Target, a DinB-like domain-containing protein from Paenibacillus: MQQYIVSFIADAEVFAQFVRSIPVEELNYKPTFTSWSIKEIIVHVVDTEMILQHRIKAILAEDNPVIQAFDQNLWTSELQYSLRDIEDQVALFVLLRKVFAPTLQSIRDVDGERAGTHSTDGTILLKDIIKKMSTHLQGHIGQIERNRATFALRK

Starting minibinder, 65 residues: MDIHGMSNEEVRALLARVREAVARGDPSLISEEEGYDLYDVVNERSASFSLGSLELVQRYIDLFQ

This is the structural model for those sequences.
């Protein structure tokens, strides 16, 4: 658990530099019509960060809070992710992590066993949500890198 | 195979078959590219799928090494 907390701020800066390096003509590229665009993936990462931070706050402050499920495909399609401003999203992500860092850094190893109840998945542990903040982010960076490579081959 | 277009039920069915394929060390179920598509879909839908599912798909992708 602590390894993911230690890298939390640096990972936000790496993500911000990565996103800012992407040429604007690539942002709306979809590998297939059923997949997300690079912009939609970026906005999904930022919206997911807000959800995960909310879940961590609830588990730390409350006794076994209810954790609401959400449909990421519906959020992407129904909340106009394709219309978002990428610079605003990146700035928001960096600031969200900066503001939350003191709370994360105060978490003790024993706190990792604190739980919430997910509406569909049952018991969810704080340590698993903290791990997800890293693995989810890194997985989407990899996805964007592959989609950029596919875009480059279209020539 | 259009994995990005699959329902969660269809993805769960595919993950069950992937588990069997990993157990046998058999990479013939889906291509390496389809393995990455499945990884991405499971990661995108992280509210519906566990980290164990994501790790399972990574083990399948690793069969191509």

The site combines a helical surface of the target, including Lys131, Lys132, His136, His140, Gln143 and Arg146, with loops around Thr34 and Phe70. The binder meets it with its second and third helices, the loop between them and its N-terminal loop.

All structures and outcomes here come from a structural model, so read them as plausible but untested predictions. Every mutation is in the binder, and each mutant is compared with the parent, the best design so far.

## Positions 36 and 51

Isoleucine in place of Tyr36, with valine in place of Leu51, comes out far behind in the prediction. In the parent, Tyr36 lies against the target's Arg146, and Leu51 against its Lys131 and Lys132. Shorter, beta-branched side chains may cover these long residues poorly, but the mutant has no reliable docked structure to check.

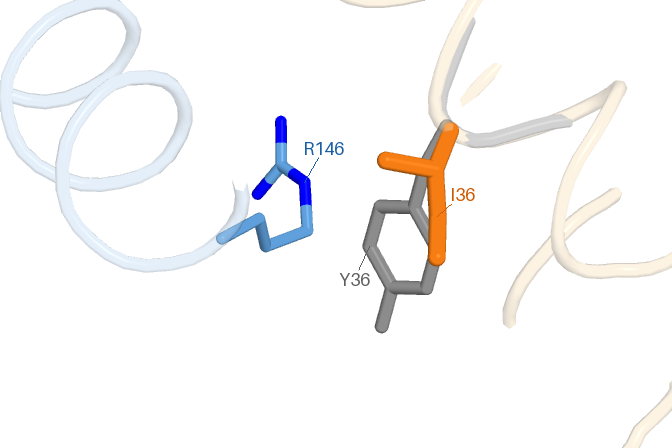
Isoleucine in place of Tyr36 near the target's Arg146, overlaid on the parent's pose, with the old side chain gray, the new one orange and target residues blue. The close-ups each come from a single predicted structure, whose polar contacts are dashed; the text counts only contacts that most of the models share.

## Positions 5 and 46

Serine in place of Gly5 and tyrosine in place of Ser46 give a large predicted loss, with no dependable binding mode. Gly5 only grazes the target's Thr34, while Ser46 hydrogen-bonds to its Gln72 and, through the backbone, Lys132. A ring could crowd that spot, though losing a flexible glycine may also matter.

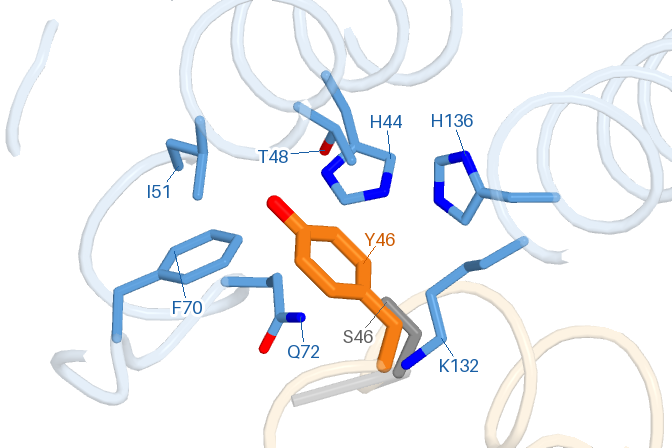
Tyrosine in place of Ser46, overlaid on the parent's pose, near the target's Phe70, Gln72, Lys132 and His136.

## Positions 40 and 44

With proline in place of Asp40 and leucine in place of Glu44, the modelled interface deteriorates sharply and placement becomes uncertain. Asp40 normally forms a salt bridge with the target's Arg146. Glu44 rests on the target's Trp36 and His140 and hydrogen-bonds to its Gln143. Neither new side chain can make those polar bonds, and proline tends to disrupt helices.

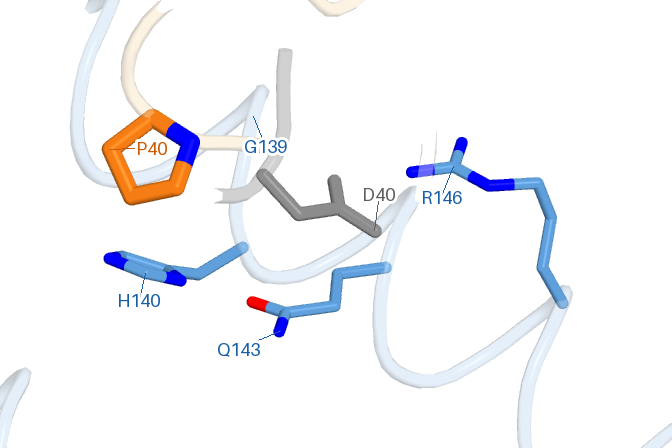
Proline in place of Asp40, overlaid on the parent's pose, near the target's Gln143 and Arg146.

## Positions 36 and 45

Glycine in place of Tyr36, plus tyrosine in place of Arg45, is predicted to be very harmful. The model cannot settle on a complex. Arg45 merely brushes the target's Gln72 and Asn73, so I suspect the glycine, which removes the ring against the target's Arg146 and can loosen a helix.

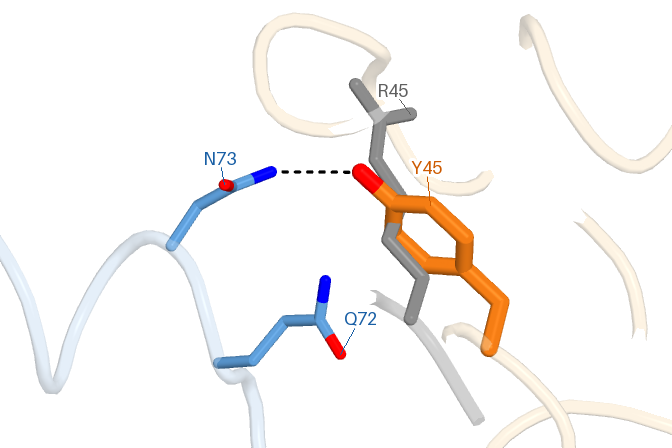
Tyrosine in place of Arg45, with the target's Gln72 and Asn73.

## Positions 43 and 44

Aspartate in place of Asn43 and glutamine in place of Glu44 greatly reduce predicted binding, leaving no trustworthy pose. Asn43 hydrogen-bonds to the target's His140 and the backbone of its His136. Both mutations preserve shape, but aspartate loses a hydrogen-bond donor and glutamine loses a charge, suggesting that shape alone is insufficient here.

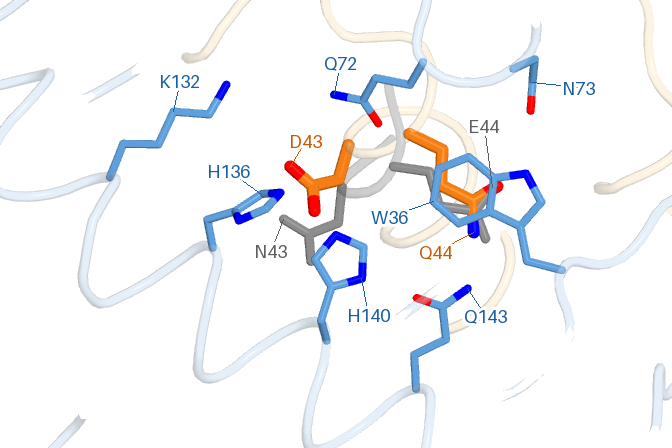
Aspartate in place of Asn43 and glutamine in place of Glu44, near the target's Trp36, His136, His140 and Gln143.

## Positions 4 and 45

Leucine in place of His4, alongside glycine in place of Arg45, falls far behind in the prediction and docks unreliably. His4 sits against the target's Thr34 and Ser35, a polar patch that may suit leucine less well. Glycine could also make the binder's loop floppier. The parent's modest contacts here do not explain so large a loss.

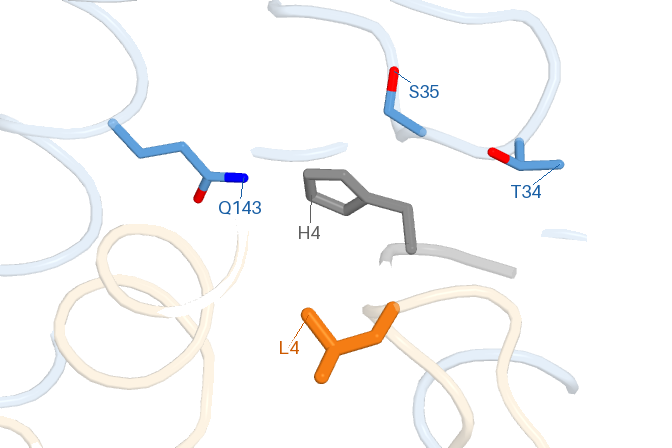
Leucine in place of His4, overlaid on the parent's pose, with the target's Thr34, Ser35 and Gln143.

## Positions 40 and 44 again

Threonine in place of Asp40 with proline in place of Glu44 brings a heavy predicted loss. No convincing complex emerges. Threonine has no charge to offer the target's Arg146, while proline gives up the side-chain bond to its Gln143 and may distort the end of the binder's second helix.

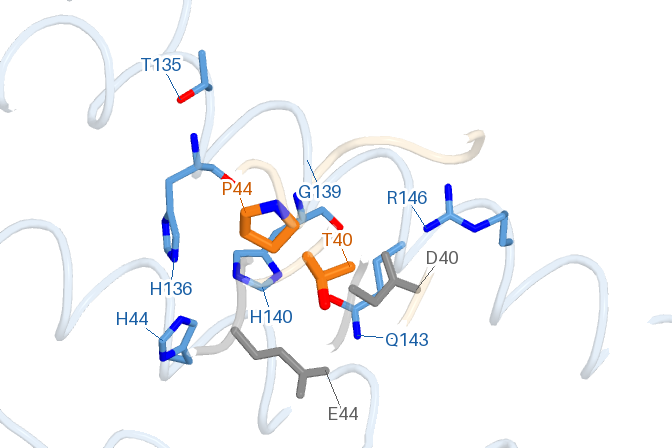
Threonine in place of Asp40 and proline in place of Glu44, overlaid on the parent's pose, near the target's His140, Gln143 and Arg146.

## Positions 46 and 47

Alanine in place of Ser46 and serine in place of Ala47 leave predicted binding essentially unchanged. Ala46 keeps its packing and backbone bond with the target's Lys132 but loses the bond to Gln72. Ser47, still against the target's Phe70, picks up hydrogen bonds to Gln72, His118 and the Phe70 backbone. The gains and loss may cancel, and the parent stays.

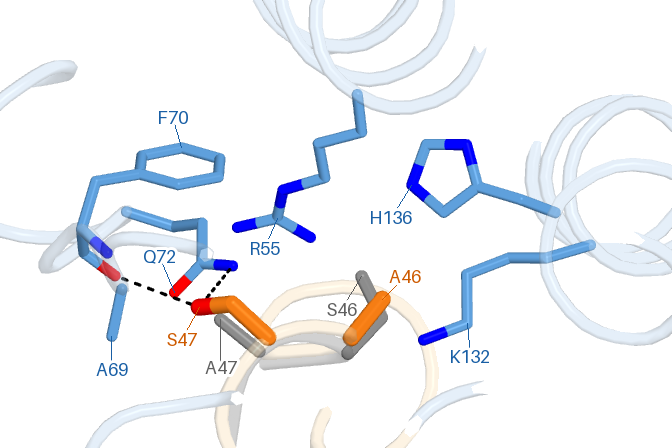
Alanine in place of Ser46 and serine in place of Ala47, near the target's Phe70, Gln72 and Lys132.

## Positions 40 and 55

Under glycine in place of Asp40 and serine in place of Glu55, the modelled interface deteriorates badly. The parent's two salt bridges depend on these acids, Asp40 pairing with the target's Arg146 and Glu55 with its Lys131. Losing both plausibly explains why the binder finds no clear position.

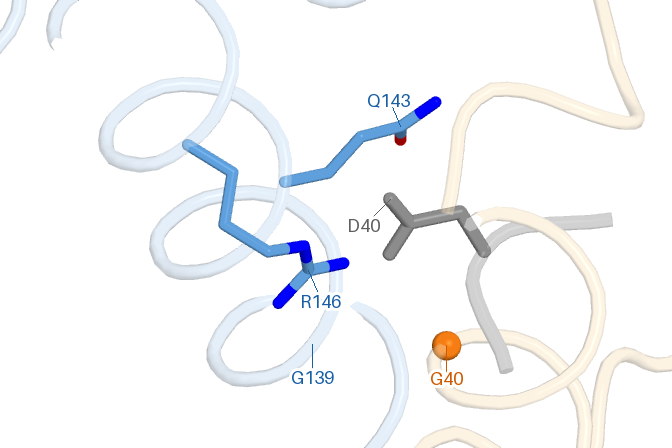
Glycine in place of Asp40, with the target's Gly139, Gln143 and Arg146.

## Positions 40 and 45

Glutamine in place of Asp40, together with glutamate in place of Arg45, is predicted to do serious harm. Again the docking is unresolved. Glutamine is polar but cannot form the salt bridge to the target's Arg146. The charge reversal at 45 may contribute, despite the scant contact there.

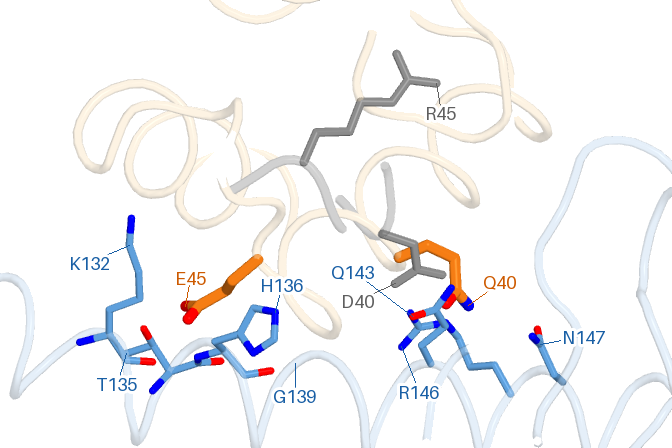
Glutamine in place of Asp40 and glutamate in place of Arg45, overlaid on the parent's pose, near the target's His136, Gln143 and Arg146.

## Positions 39 and 47

Phenylalanine in place of Tyr39 and glycine in place of Ala47 come out ahead in the prediction. Tyr39 hardly reached the target's Gly139, whereas Phe39 lies against it, perhaps fitting closer without the hydroxyl. Gly47 gives up packing on the target's Phe70 and only skims its Gln72, His118, Thr120 and Asp121. Ser46 also loses its bond to the target's Gln72. The ring is a tempting explanation, but neither mutation is tested alone. Both carry into the new parent.

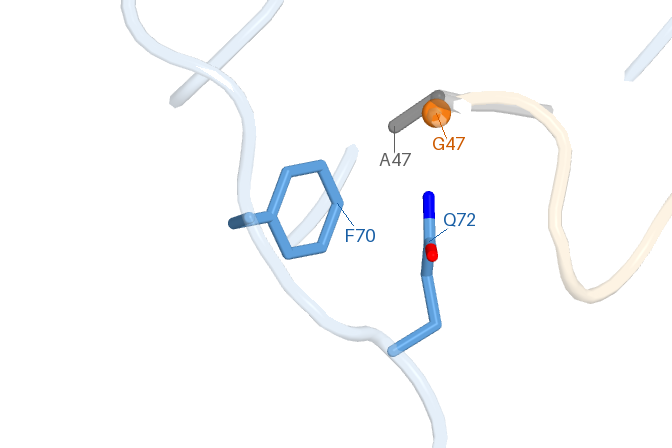
Glycine in place of Ala47, with the target's Phe70 and Gln72.

## Positions 36 and 39

Asparagine in place of Tyr36 and alanine in place of Phe39 strongly reduce predicted binding, and the complex is no longer well defined. The binder's second helix loses two rings, one against the target's Arg146 and one against its Gly139. Smaller side chains probably leave that surface uncovered.

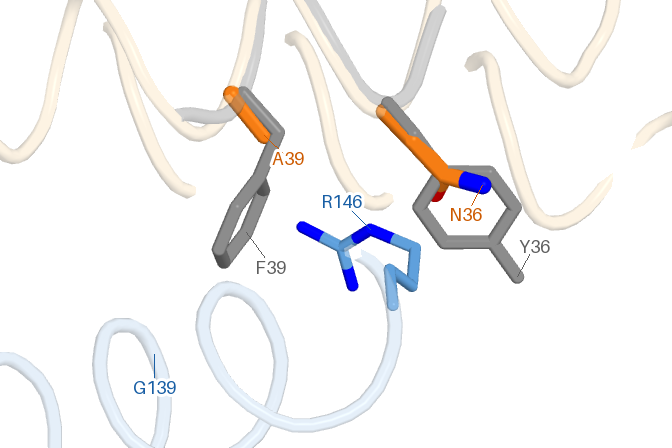
Asparagine in place of Tyr36 and alanine in place of Phe39, with the target's Gly139 and Arg146.

## Positions 44 and 51

Valine in place of both Glu44 and Leu51 ends up well behind in the prediction, without a credible pose. Valine cannot reproduce Glu44's hydrogen bond to the target's Gln143. It may also be too short to replace Leu51, which in this parent spans the target's Asp128, Lys131 and Lys132.

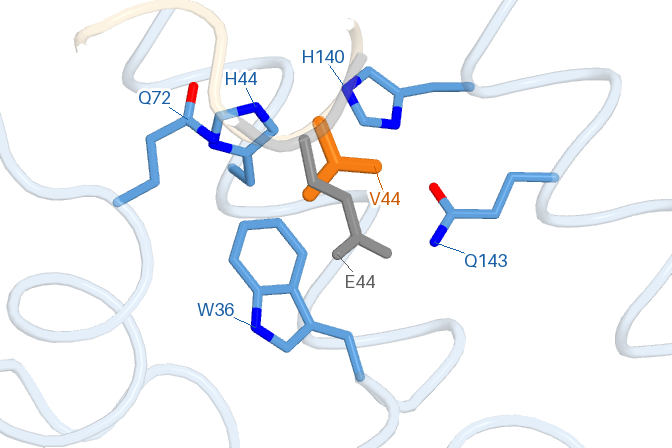
Valine in place of Glu44, near the target's Trp36, His140 and Gln143.

## Positions 44 and 47

Aspartate in place of Glu44, with alanine in place of Gly47, produces a steep predicted loss and an uncertain placement. The starting design accommodated Ala47, so suspicion falls on Asp44. It keeps the charge but is one carbon shorter, possibly too short to lie along the target's Trp36 and His140 and reach its Gln143.

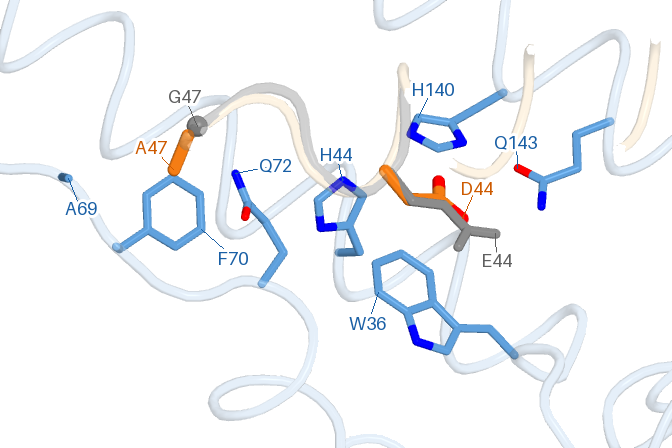
Aspartate in place of Glu44 and alanine in place of Gly47, overlaid on the parent's pose, near the target's Trp36, Phe70, His140 and Gln143.

## Positions 17 and 47

With glutamate in place of Arg17 and aspartate in place of Gly47, the modelled interface improves. Position 17, in the first helix, has no steady target contact before or after. Where glycine made only glancing contact, Asp47 forms a salt bridge with the target's Arg55, hydrogen-bonds to its His118 and Phe70 backbone, and nestles against Ala69, Phe70 and His118. A short acid seems well matched to this pocket, although an indirect contribution from Glu17 cannot be excluded. This mutant becomes the parent.

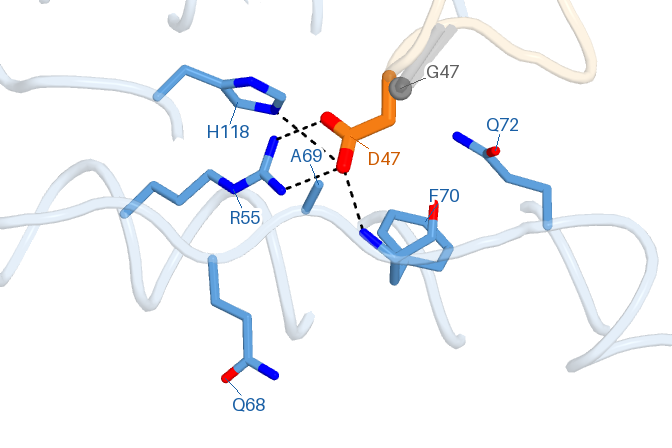
Aspartate in place of Gly47, near the target's Arg55, Ala69, Phe70 and His118.

## Positions 4 and 43

Tyrosine in place of His4 and aspartate in place of Asn43 are predicted to be highly harmful, and no pose can be trusted. Tyrosine may be too bulky beside the target's Thr34 and Ser35. Both mutants containing Asp43 lose heavily, which hints that the target's His136 and His140 favor an amide able to donate hydrogen bonds.

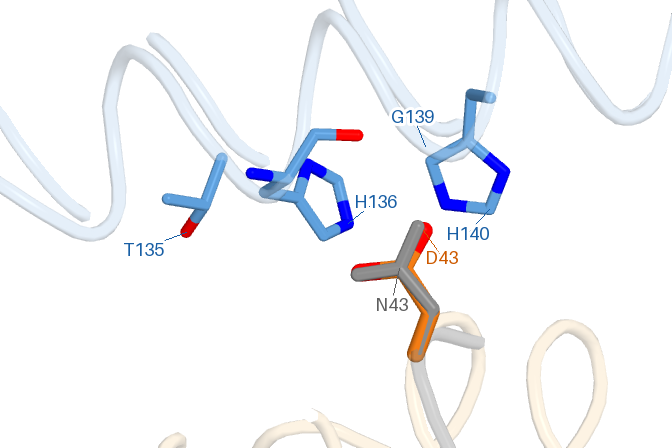
Aspartate in place of Asn43, overlaid on the parent's pose, near the target's His136 and His140.

## Positions 47 and 55

Phenylalanine in place of Asp47, plus alanine in place of Glu55, leaves predicted binding much reduced. Phe47 presses against the target's Thr48, Ile51, Leu52, Arg55 and Phe70, but the aspartate's salt bridge and hydrogen bonds are gone. Ala55 loses the bridge to the target's Lys131. Glu44 regains a backbone bond to the target's Gln72, yet this and the new packing apparently cannot offset the lost polar contacts.

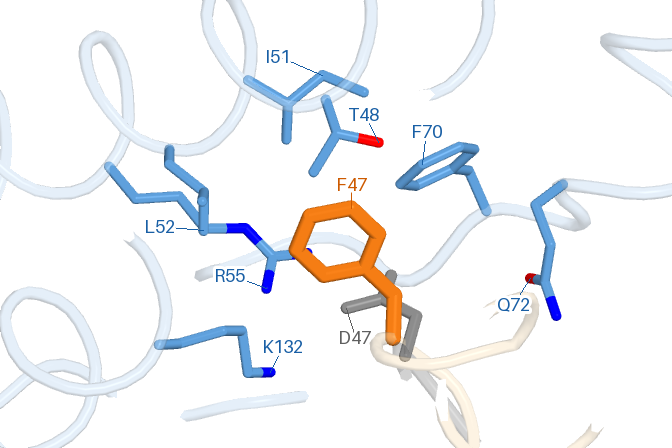
Phenylalanine in place of Asp47, near the target's Thr48, Ile51, Leu52, Arg55 and Phe70.

## What this target wants

The best design overall carries Glu17, Phe39 and Asp47. It comes out far ahead of the start in the prediction, with a confidently modelled interface.

Final sequence: MDIHGMSNEEVRALLAEVREAVARGDPSLISEEEGYDLFDVVNERSDSFSLGSLELVQRYIDLFQ

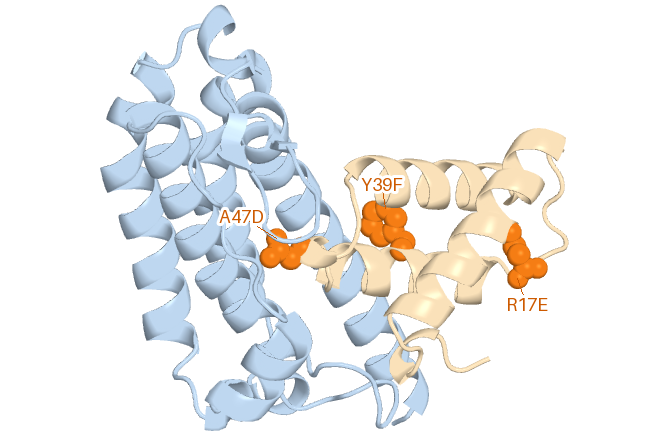
The final complex, with the target pale blue, the binder pale orange and side chains that differ from the start as orange spheres.

The predictions favor acids facing the target's basic residues: Asp40 for Arg146, Asp47 for Arg55 and Glu55 for Lys131. They also favor keeping the amide of Asn43 against the target's His136 and His140, and the length and charge of Glu44 against its Trp36, His140 and Gln143.

Around this polar core, the favored binder has a ring at 36 against the target's Arg146, leucine at 51 along its lysines, a small residue at 46, and Asp2 and His4 beside its Thr34 loop. Phe39 arrives with a predicted gain, though its packing is not among the final design's main contacts.

The modelled results argue against neutralizing those acids, shortening Glu44, shrinking the packing residues, putting proline or glycine in the second helix, or placing rings at 46 and 47. Since every mutant carries two mutations, each single-position preference remains an inference.